The target is a protein adenylyltransferase, possibly a single domain of it.

Target sequence: MRRDAALKILREHKQELEGRYGVTRLGIFGSVARDEAAEDSDVDVVVEMAPDLFGRASLKEELETILGAKVDLVRYWRRMNHYLKRRIDMEAHYV

Starting minibinder sequence: NESEEKLKLRLEAIKEVAAMAEKIEEAEKGSAEEVKKPLKKLKKLVKFFEKVDPEFAKYLKKLVEAMKDILKEVESKEEEEQ

Backbone model:
């Protein structure tokens, strides 16, 4: 999936996702964000939201539906994995 | 009857998953073991419900996928760098 296509889809759904799941930031990182993704690559999605396993599971499924691709969903928070946080800080494109 | 039995089984499973979710919230700061144990239990629940309530098993599988994402967050990047 192309970076700009993923961002357009996420931007179009952002308000609904914010209301439904309590998402305060929404973006992509990884190979799609670098525009290096193969056609069948997973999409790495980053969100800011409260810890919520049930909400995370529903959000992941909804994101997979709207993007038409498998989604790896990561919650961004202050004490998350340091290397992952740094990678997101360097690569992420937020909508 | 069967409908009441299914509902009771679902409610019991939801209570177990809710307790797992509370532990996982703490584990996002802690070790991979704090995620691996609940993940194993949830996979057993999926296997159980695949035969008795396939629709609920599909729901539980979505929770398994969310837990796998959490495990990746905690585990794989640190281990690859170490």
């Amino acid at each position: 999936m192309r970076r700009d296509a993923a961002l357009k889809i996420l931007r179009e759904h952002k308000q609904e996702l914010e209301g439904r799941y309590g998402v305060t930031r929404l973006g992509i990182f990884g190979s799609v964000a670098r525009d290096e993704a193969a056609e069948d690559s997973d999409v790495d999605v980053v969100v800011e939201m409260a810890p919520d396993l049930f909400g995370r599971a529903s959000l992941k499924e909804e994101l997979e539906t709207i993007l038409g691709a498998k989604v790896d969903l990561v919650r961004y928070w202050r004490r998350m994995n340091h290397y992952l946080k740094r990678r997101i800080d360097m690569e992420a494109h937020y909508v | 009857n069967e409908s009441e039995e299914k509902l009771k089984l679902r409610l019991e499973a939801i209570k177990e998953v809710a307790a797992m979710a509370e532990k996982i919230e703490e584990a996002e700061k802690g070790s991979a073991e704090e995620v691996k144990k609940p993940l194993k239990k949830l996979k057993k629940l999926v296997k159980f419900f695949e035969k008795v309530d396939p629709e609920f098993a599909k729901y539980l599988k979505k929770l398994v996928e969310a837990m796998k994402d959490i495990l990746k967050e905690v585990e794989s990047k640190e281990e690859e760098e170490q």

Every structure here is computed, and each effect on binding comes from calculation rather than experiment.

The first step, E26D in a binder loop, makes predicted binding stronger. Neither side chain keeps a steady hold on the target, so any benefit is probably indirect. Binder E28 now meets target P51 and binder E73 gains a backbone hydrogen bond with target N81, while binder A66 and D69 lose some packing. The change is kept.

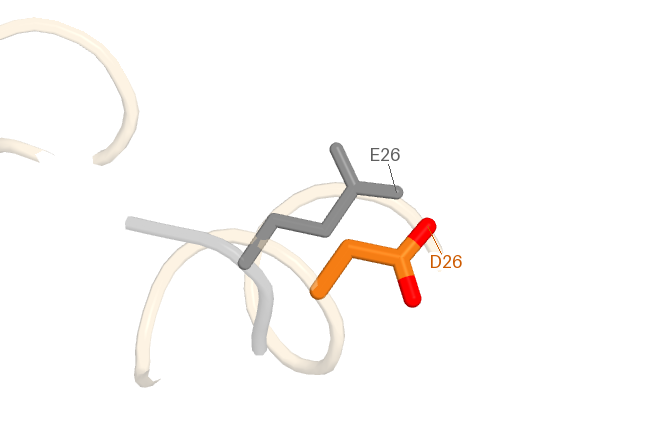
E26D, with no target residue near enough to draw; close-ups show old side chains in gray, new ones in orange and target residues in blue. Each close-up shows one of several predicted models, with close polar atoms joined by dashes; a bond that most other predictions lack is treated as absent in the text.

Combining E25W, D69F and E73Q weakens predicted binding greatly, and the binder cannot be placed reliably. In the best design so far, E25 rests on target P51, while D69 and E73 in helix 3 form salt bridges with target K60 and R56. Losing those charges is a plausible cause, though the changes cannot be separated.

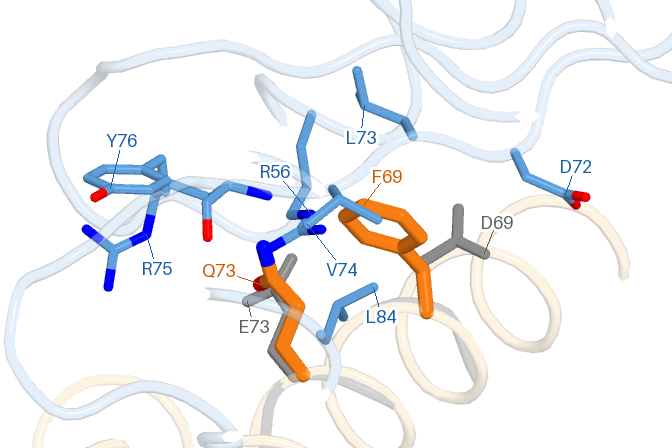
E73Q and D69F, overlaid on the earlier pose, near target R56, D72 and R75.

With L63V, M67Q and I70L in helix 3, predicted binding is much weaker and the pose uncertain. The original side chains lie against target F54, L53 and R56, respectively. Shortening one, making another polar and rebranching the third may spoil a closely fitted, largely nonpolar surface.

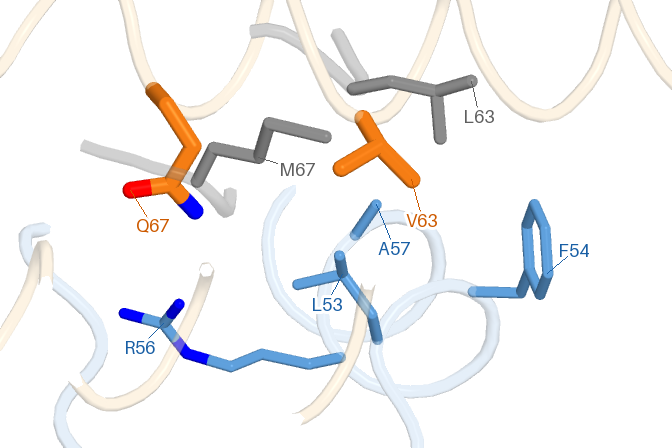
L63V and M67Q beside target L53, F54, R56 and A57.

Y59W, A66Q and S76V together also give far weaker predicted binding, with no dependable pose. Binder Y59 and S76 only graze target F54 and N81, whereas A66 sits against target A57. Glutamine may be too large there, but this step does not isolate it.

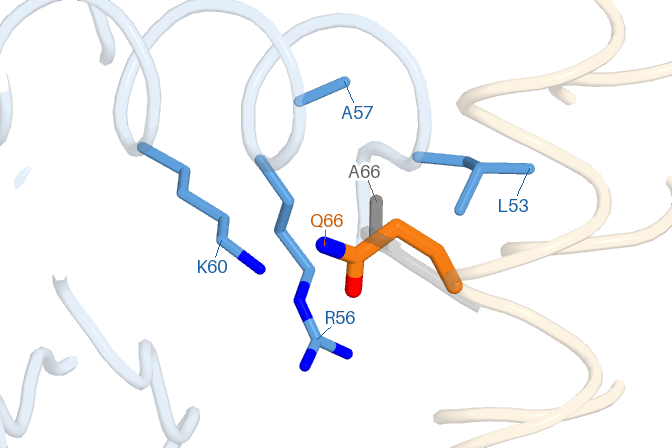
A66Q among target L53, R56, A57 and K60.

Pairing I70L with E73D sharply weakens predicted binding and leaves the placement unresolved. Binder I70 lies along target R56, and E73 both pairs with that arginine and hydrogen-bonds to the backbone of target R75. These conservative changes preserve hydrophobicity and charge, which suggests that shape or reach matters at one or both positions.

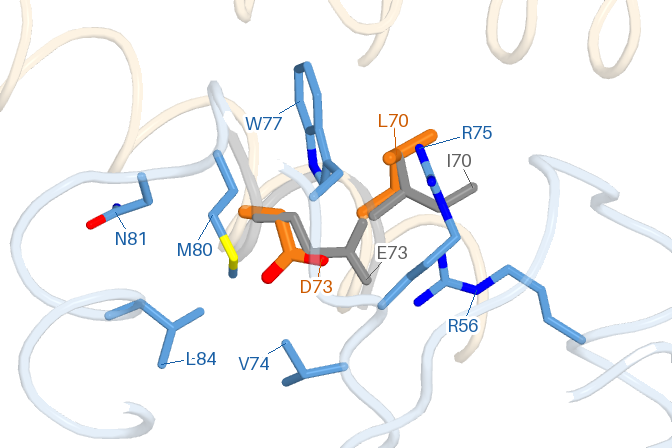
E73D and I70L, overlaid on the earlier pose, near target R56, V74 and R75.

K62R in helix 3 leaves predicted binding about the same. Arginine, like lysine, is long and positive, and it reproduces both the packing and the salt bridge with target E61. The best design so far retains lysine.

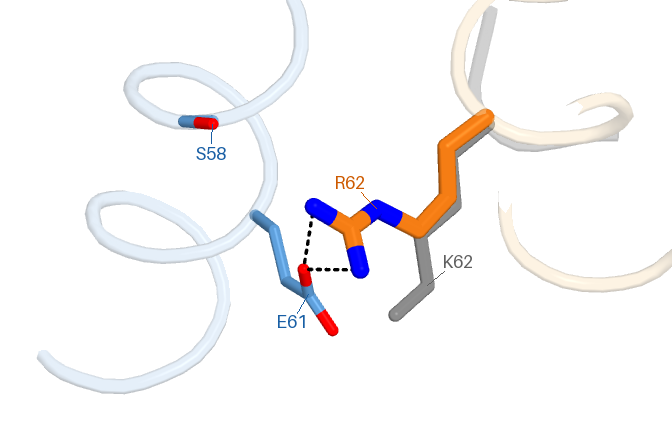
K62R beside target S58 and E61.

A21L in helix 1 makes predicted binding much weaker. Leucine still touches target L53, and binder Y59 and L63 gain nonpolar contacts, but binder E28 leaves target P51. The contacts alone hardly explain so large a penalty; the extra bulk may disturb a fit that suits alanine.

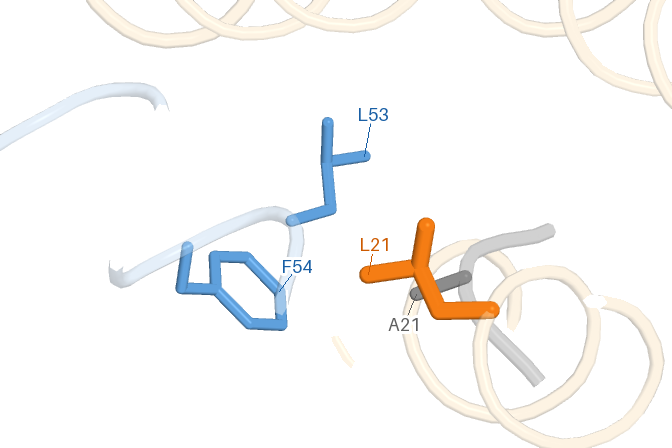
A21L next to target L53 and F54.

After L63Y, I70Q and E78G, predicted binding is weaker. Tyrosine stays on target F54 and extends to A57, but Q70 only brushes target R56, where isoleucine sat firmly. G78 comes just within reach of target Y83, and binder E25 approaches the like-charged target D52. Looser packing, repulsion and glycine's poor helix propensity could each contribute.

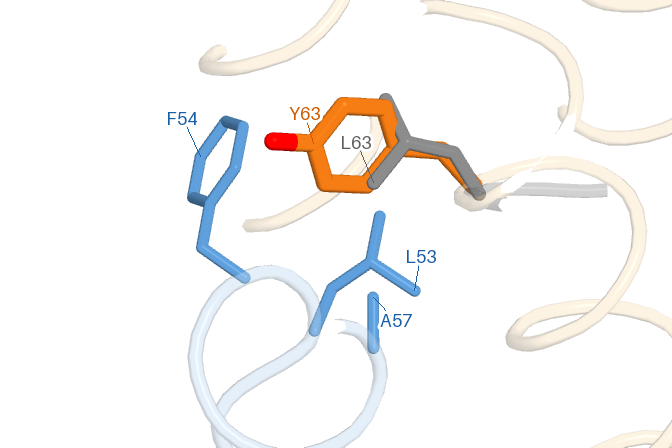
L63Y against target L53, F54 and A57.

The set E28S, A66E and E75I yields far weaker predicted binding and no trustworthy pose. Serine cannot replace the salt bridge from binder E28 to target R75 and offers less surface to target P51 and W77. Binder E75 had a backbone hydrogen bond to target N81, and glutamate at 66 puts bulk and charge where alanine met target A57. Their separate effects are unknown.

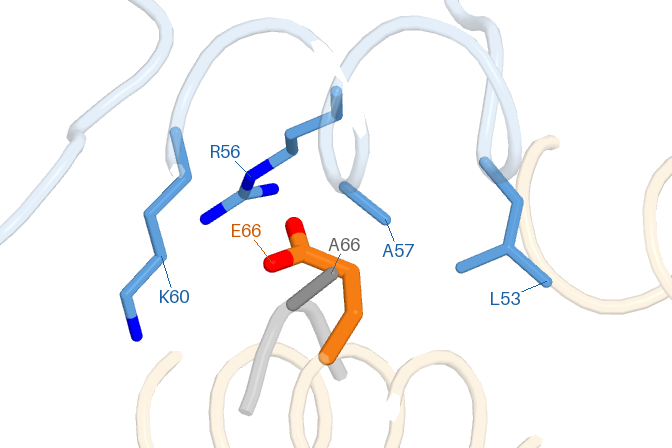
A66E among target L53, R56, A57 and K60.

A21Q, K29V and L63A weaken predicted binding and shift the pose. Q21 adds hydrogen bonds to the backbone of target P51 and L53, A63 still reaches target F54, and V29 is as peripheral as the lysine it replaces. However, binder E28 loses its hold on target P51, R75 and W77, which may outweigh the new bonds.

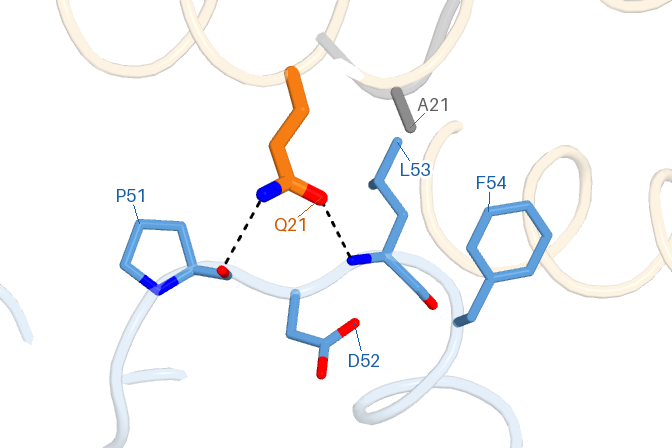
A21Q beside target P51, D52, L53 and F54.

With A27P and K62N, predicted binding becomes much stronger. Where loop residue A27 had no lasting contact, proline lies against target P51 and W77, and N62 replaces the salt bridge to target E61 with a hydrogen bond. The binder shifts, bringing its A18 onto target F54 and giving up the salt bridges from its E28 and D69 to target R75 and K60. Proline's ring suits its ring-bearing neighbors and may stiffen the loop, although neither change is tested alone. Both are carried forward.

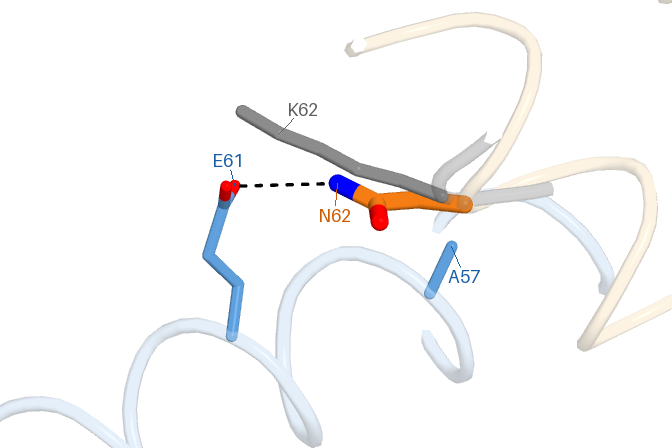
K62N near target A57 and E61.

E25S with N62R gives weaker predicted binding than this new best design so far. Serine keeps the hydrogen bond to the backbone of target L53 and removes the like-charge approach to target D52, but loses packing on target P51 and D52. R62 lies along target E61 while pairing with target E64. The lost packing may matter, but the contacts do not settle the cause.

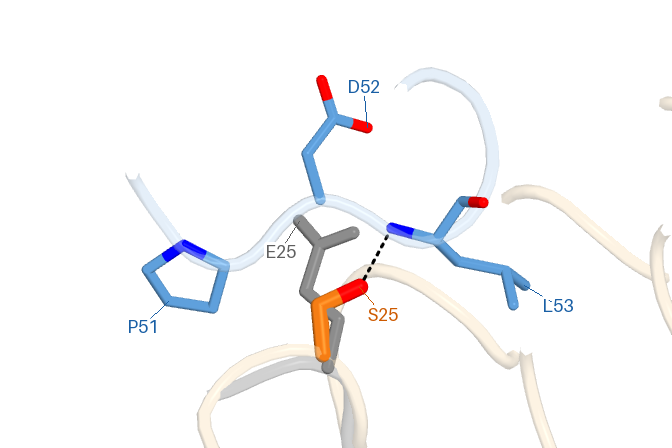
E25S beside target P51, D52 and L53.

L63I has no appreciable effect on predicted binding. Isoleucine keeps the contact with target F54 and adds target L53, so this nonpolar patch appears to accept either isomer. Leucine stays.

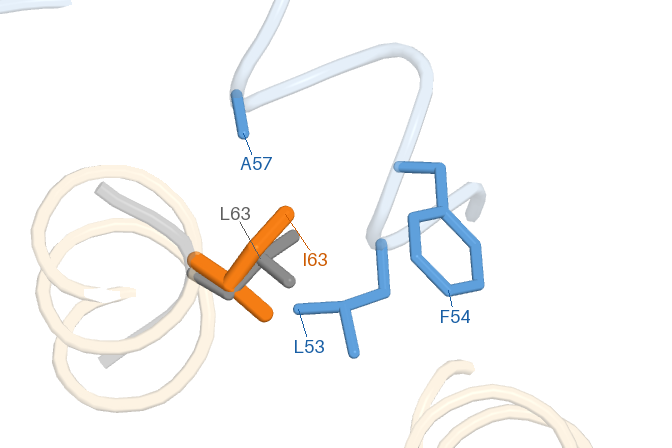
L63I against target L53, F54 and A57.

Predicted binding is stronger after P38N, N62R and S76D. Position 38, in helix 2, has no stable target contact with either residue. R62 restores a salt bridge with target E61, and D76 adds a hydrogen bond to the backbone of target N81, a residue that serine simply rested against. Either interaction could help, as could removing a helical proline. All three changes enter the best design so far.

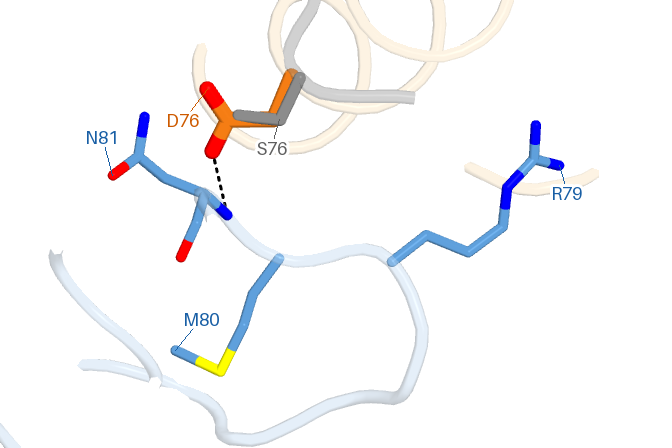
S76D near target R79, M80 and N81.

K77L, E80A and E81N, at the end of helix 3, leave predicted binding essentially level. Leucine takes over lysine's packing on target R79, but the glutamates' salt bridges to that arginine disappear, as does the hydrogen bond from binder D76. These terminal charge pairs seem dispensable, at least in this combination. The changes are not adopted.

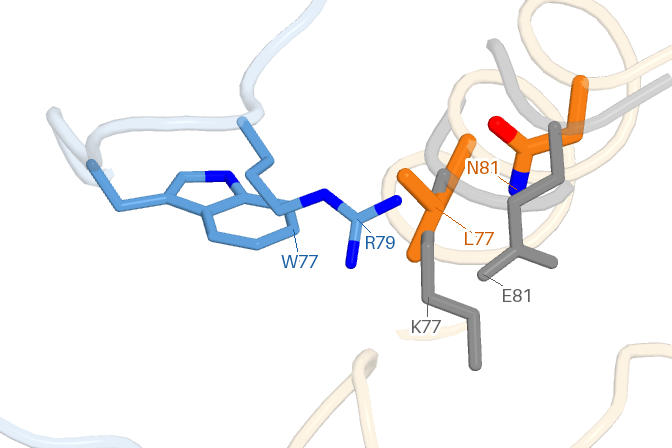
K77L and E81N near target W77 and R79.

A18E in helix 1 makes little difference to predicted binding and is set aside. Glutamate touches target F54 as alanine does, perhaps through its methylene groups, with the charge left in solvent.

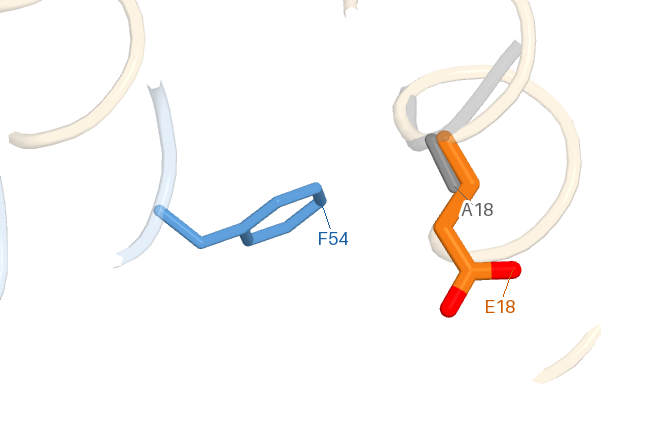
A18E beside target F54.

E73W alone causes much weaker predicted binding, and the pose becomes unreliable. In the best design so far, E73 bridges target R56 and R75 and lies against target W77. Tryptophan removes the negative charge and adds a bulky ring, either of which could disrupt this site.

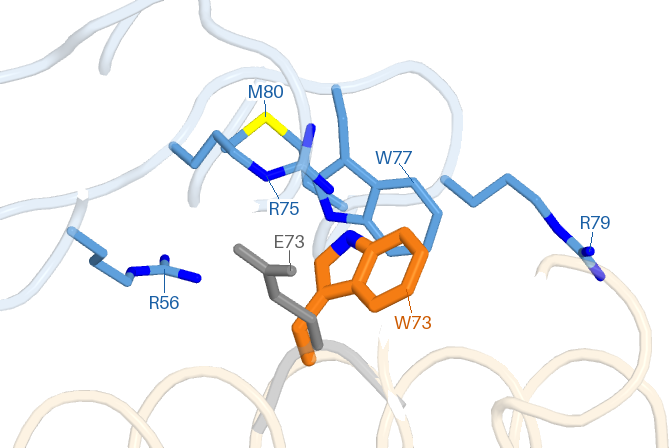
E73W, overlaid on the earlier pose, among target R56, R75, W77, R79 and M80.

For E25L, R62K and I70V, predicted binding is far weaker. L25 keeps target P51 but loses the hydrogen bond to the backbone of target L53, and binder D26 slips off target P51. V70 makes only glancing contact with target L53, which isoleucine covered. K62 preserves the salt bridge to target E61, so positions 25 and 70 are the likelier causes.

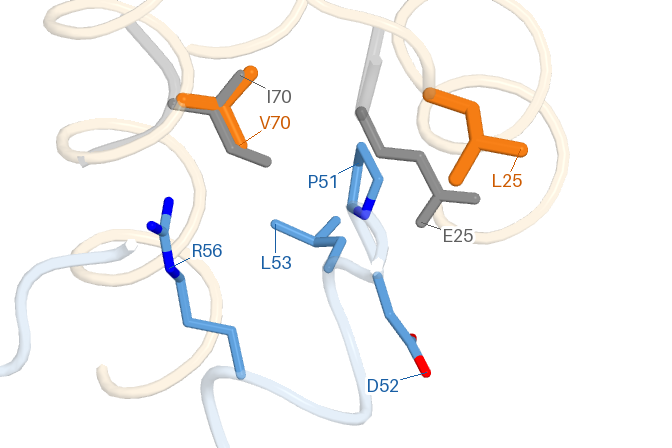
E25L and I70V near target P51, D52, L53 and R56.

E25S with L63I leaves predicted binding about unchanged. Serine again holds the backbone of target L53 while giving up target P51 and D52. I63 touches target L53 and F54, and binder D69 gains a salt bridge with target R56, which may compensate. Serine at 25 is thus tolerated in this setting, but the pair is not kept.

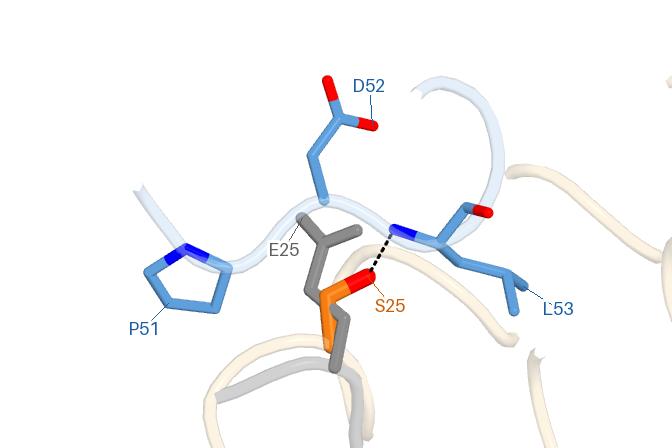
E25S next to target P51, D52 and L53.

The best design overall carries E26D, A27P, P38N, K62R and S76D. Its modelled interface is confident, and its predicted binding is much stronger than that of the starting design.

Final sequence: NESEEKLKLRLEAIKEVAAMAEKIEDPEKGSAEEVKKNLKKLKKLVKFFEKVDPEFAKYLKRLVEAMKDILKEVEDKEEEEQ

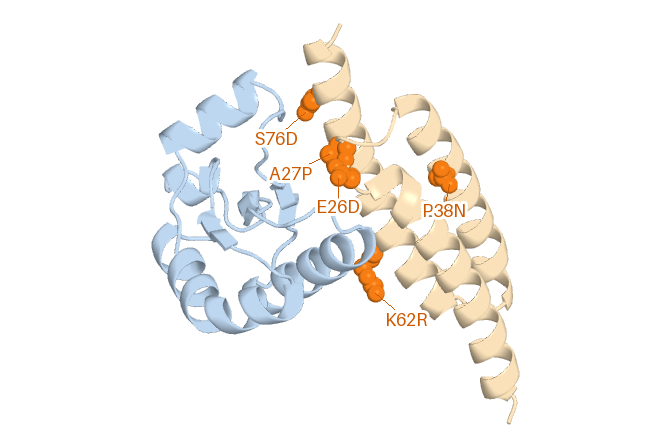
The final complex, with the target in pale blue, the binder in pale orange and side chains that differ from the start as orange spheres.

The predictions favor a binder that covers target L53, F54 and A57 with closely fitted nonpolar side chains: V17, a small alanine at 21, leucine or isoleucine at 63, A66, M67 and I70. They also favor glutamate at binder position 73, between target R56 and R75, and a loop with D26 and P27 against target P51, the proline also reaching target W77. Binder position 25 appears best served by a side chain that can hydrogen-bond to the backbone of target L53.

At the margins, the favored design sets its R62 against target E61, its D76 against target N81 and its E28 against target R78 and R79, while binder positions 18, 77, 80 and 81 appear more permissive. The clearest things to avoid are leucine at 21 and tryptophan at 73. Enlarging binder A66, or replacing I70 or E73 even conservatively, also accompanies weaker predicted binding, though that evidence comes from combined changes.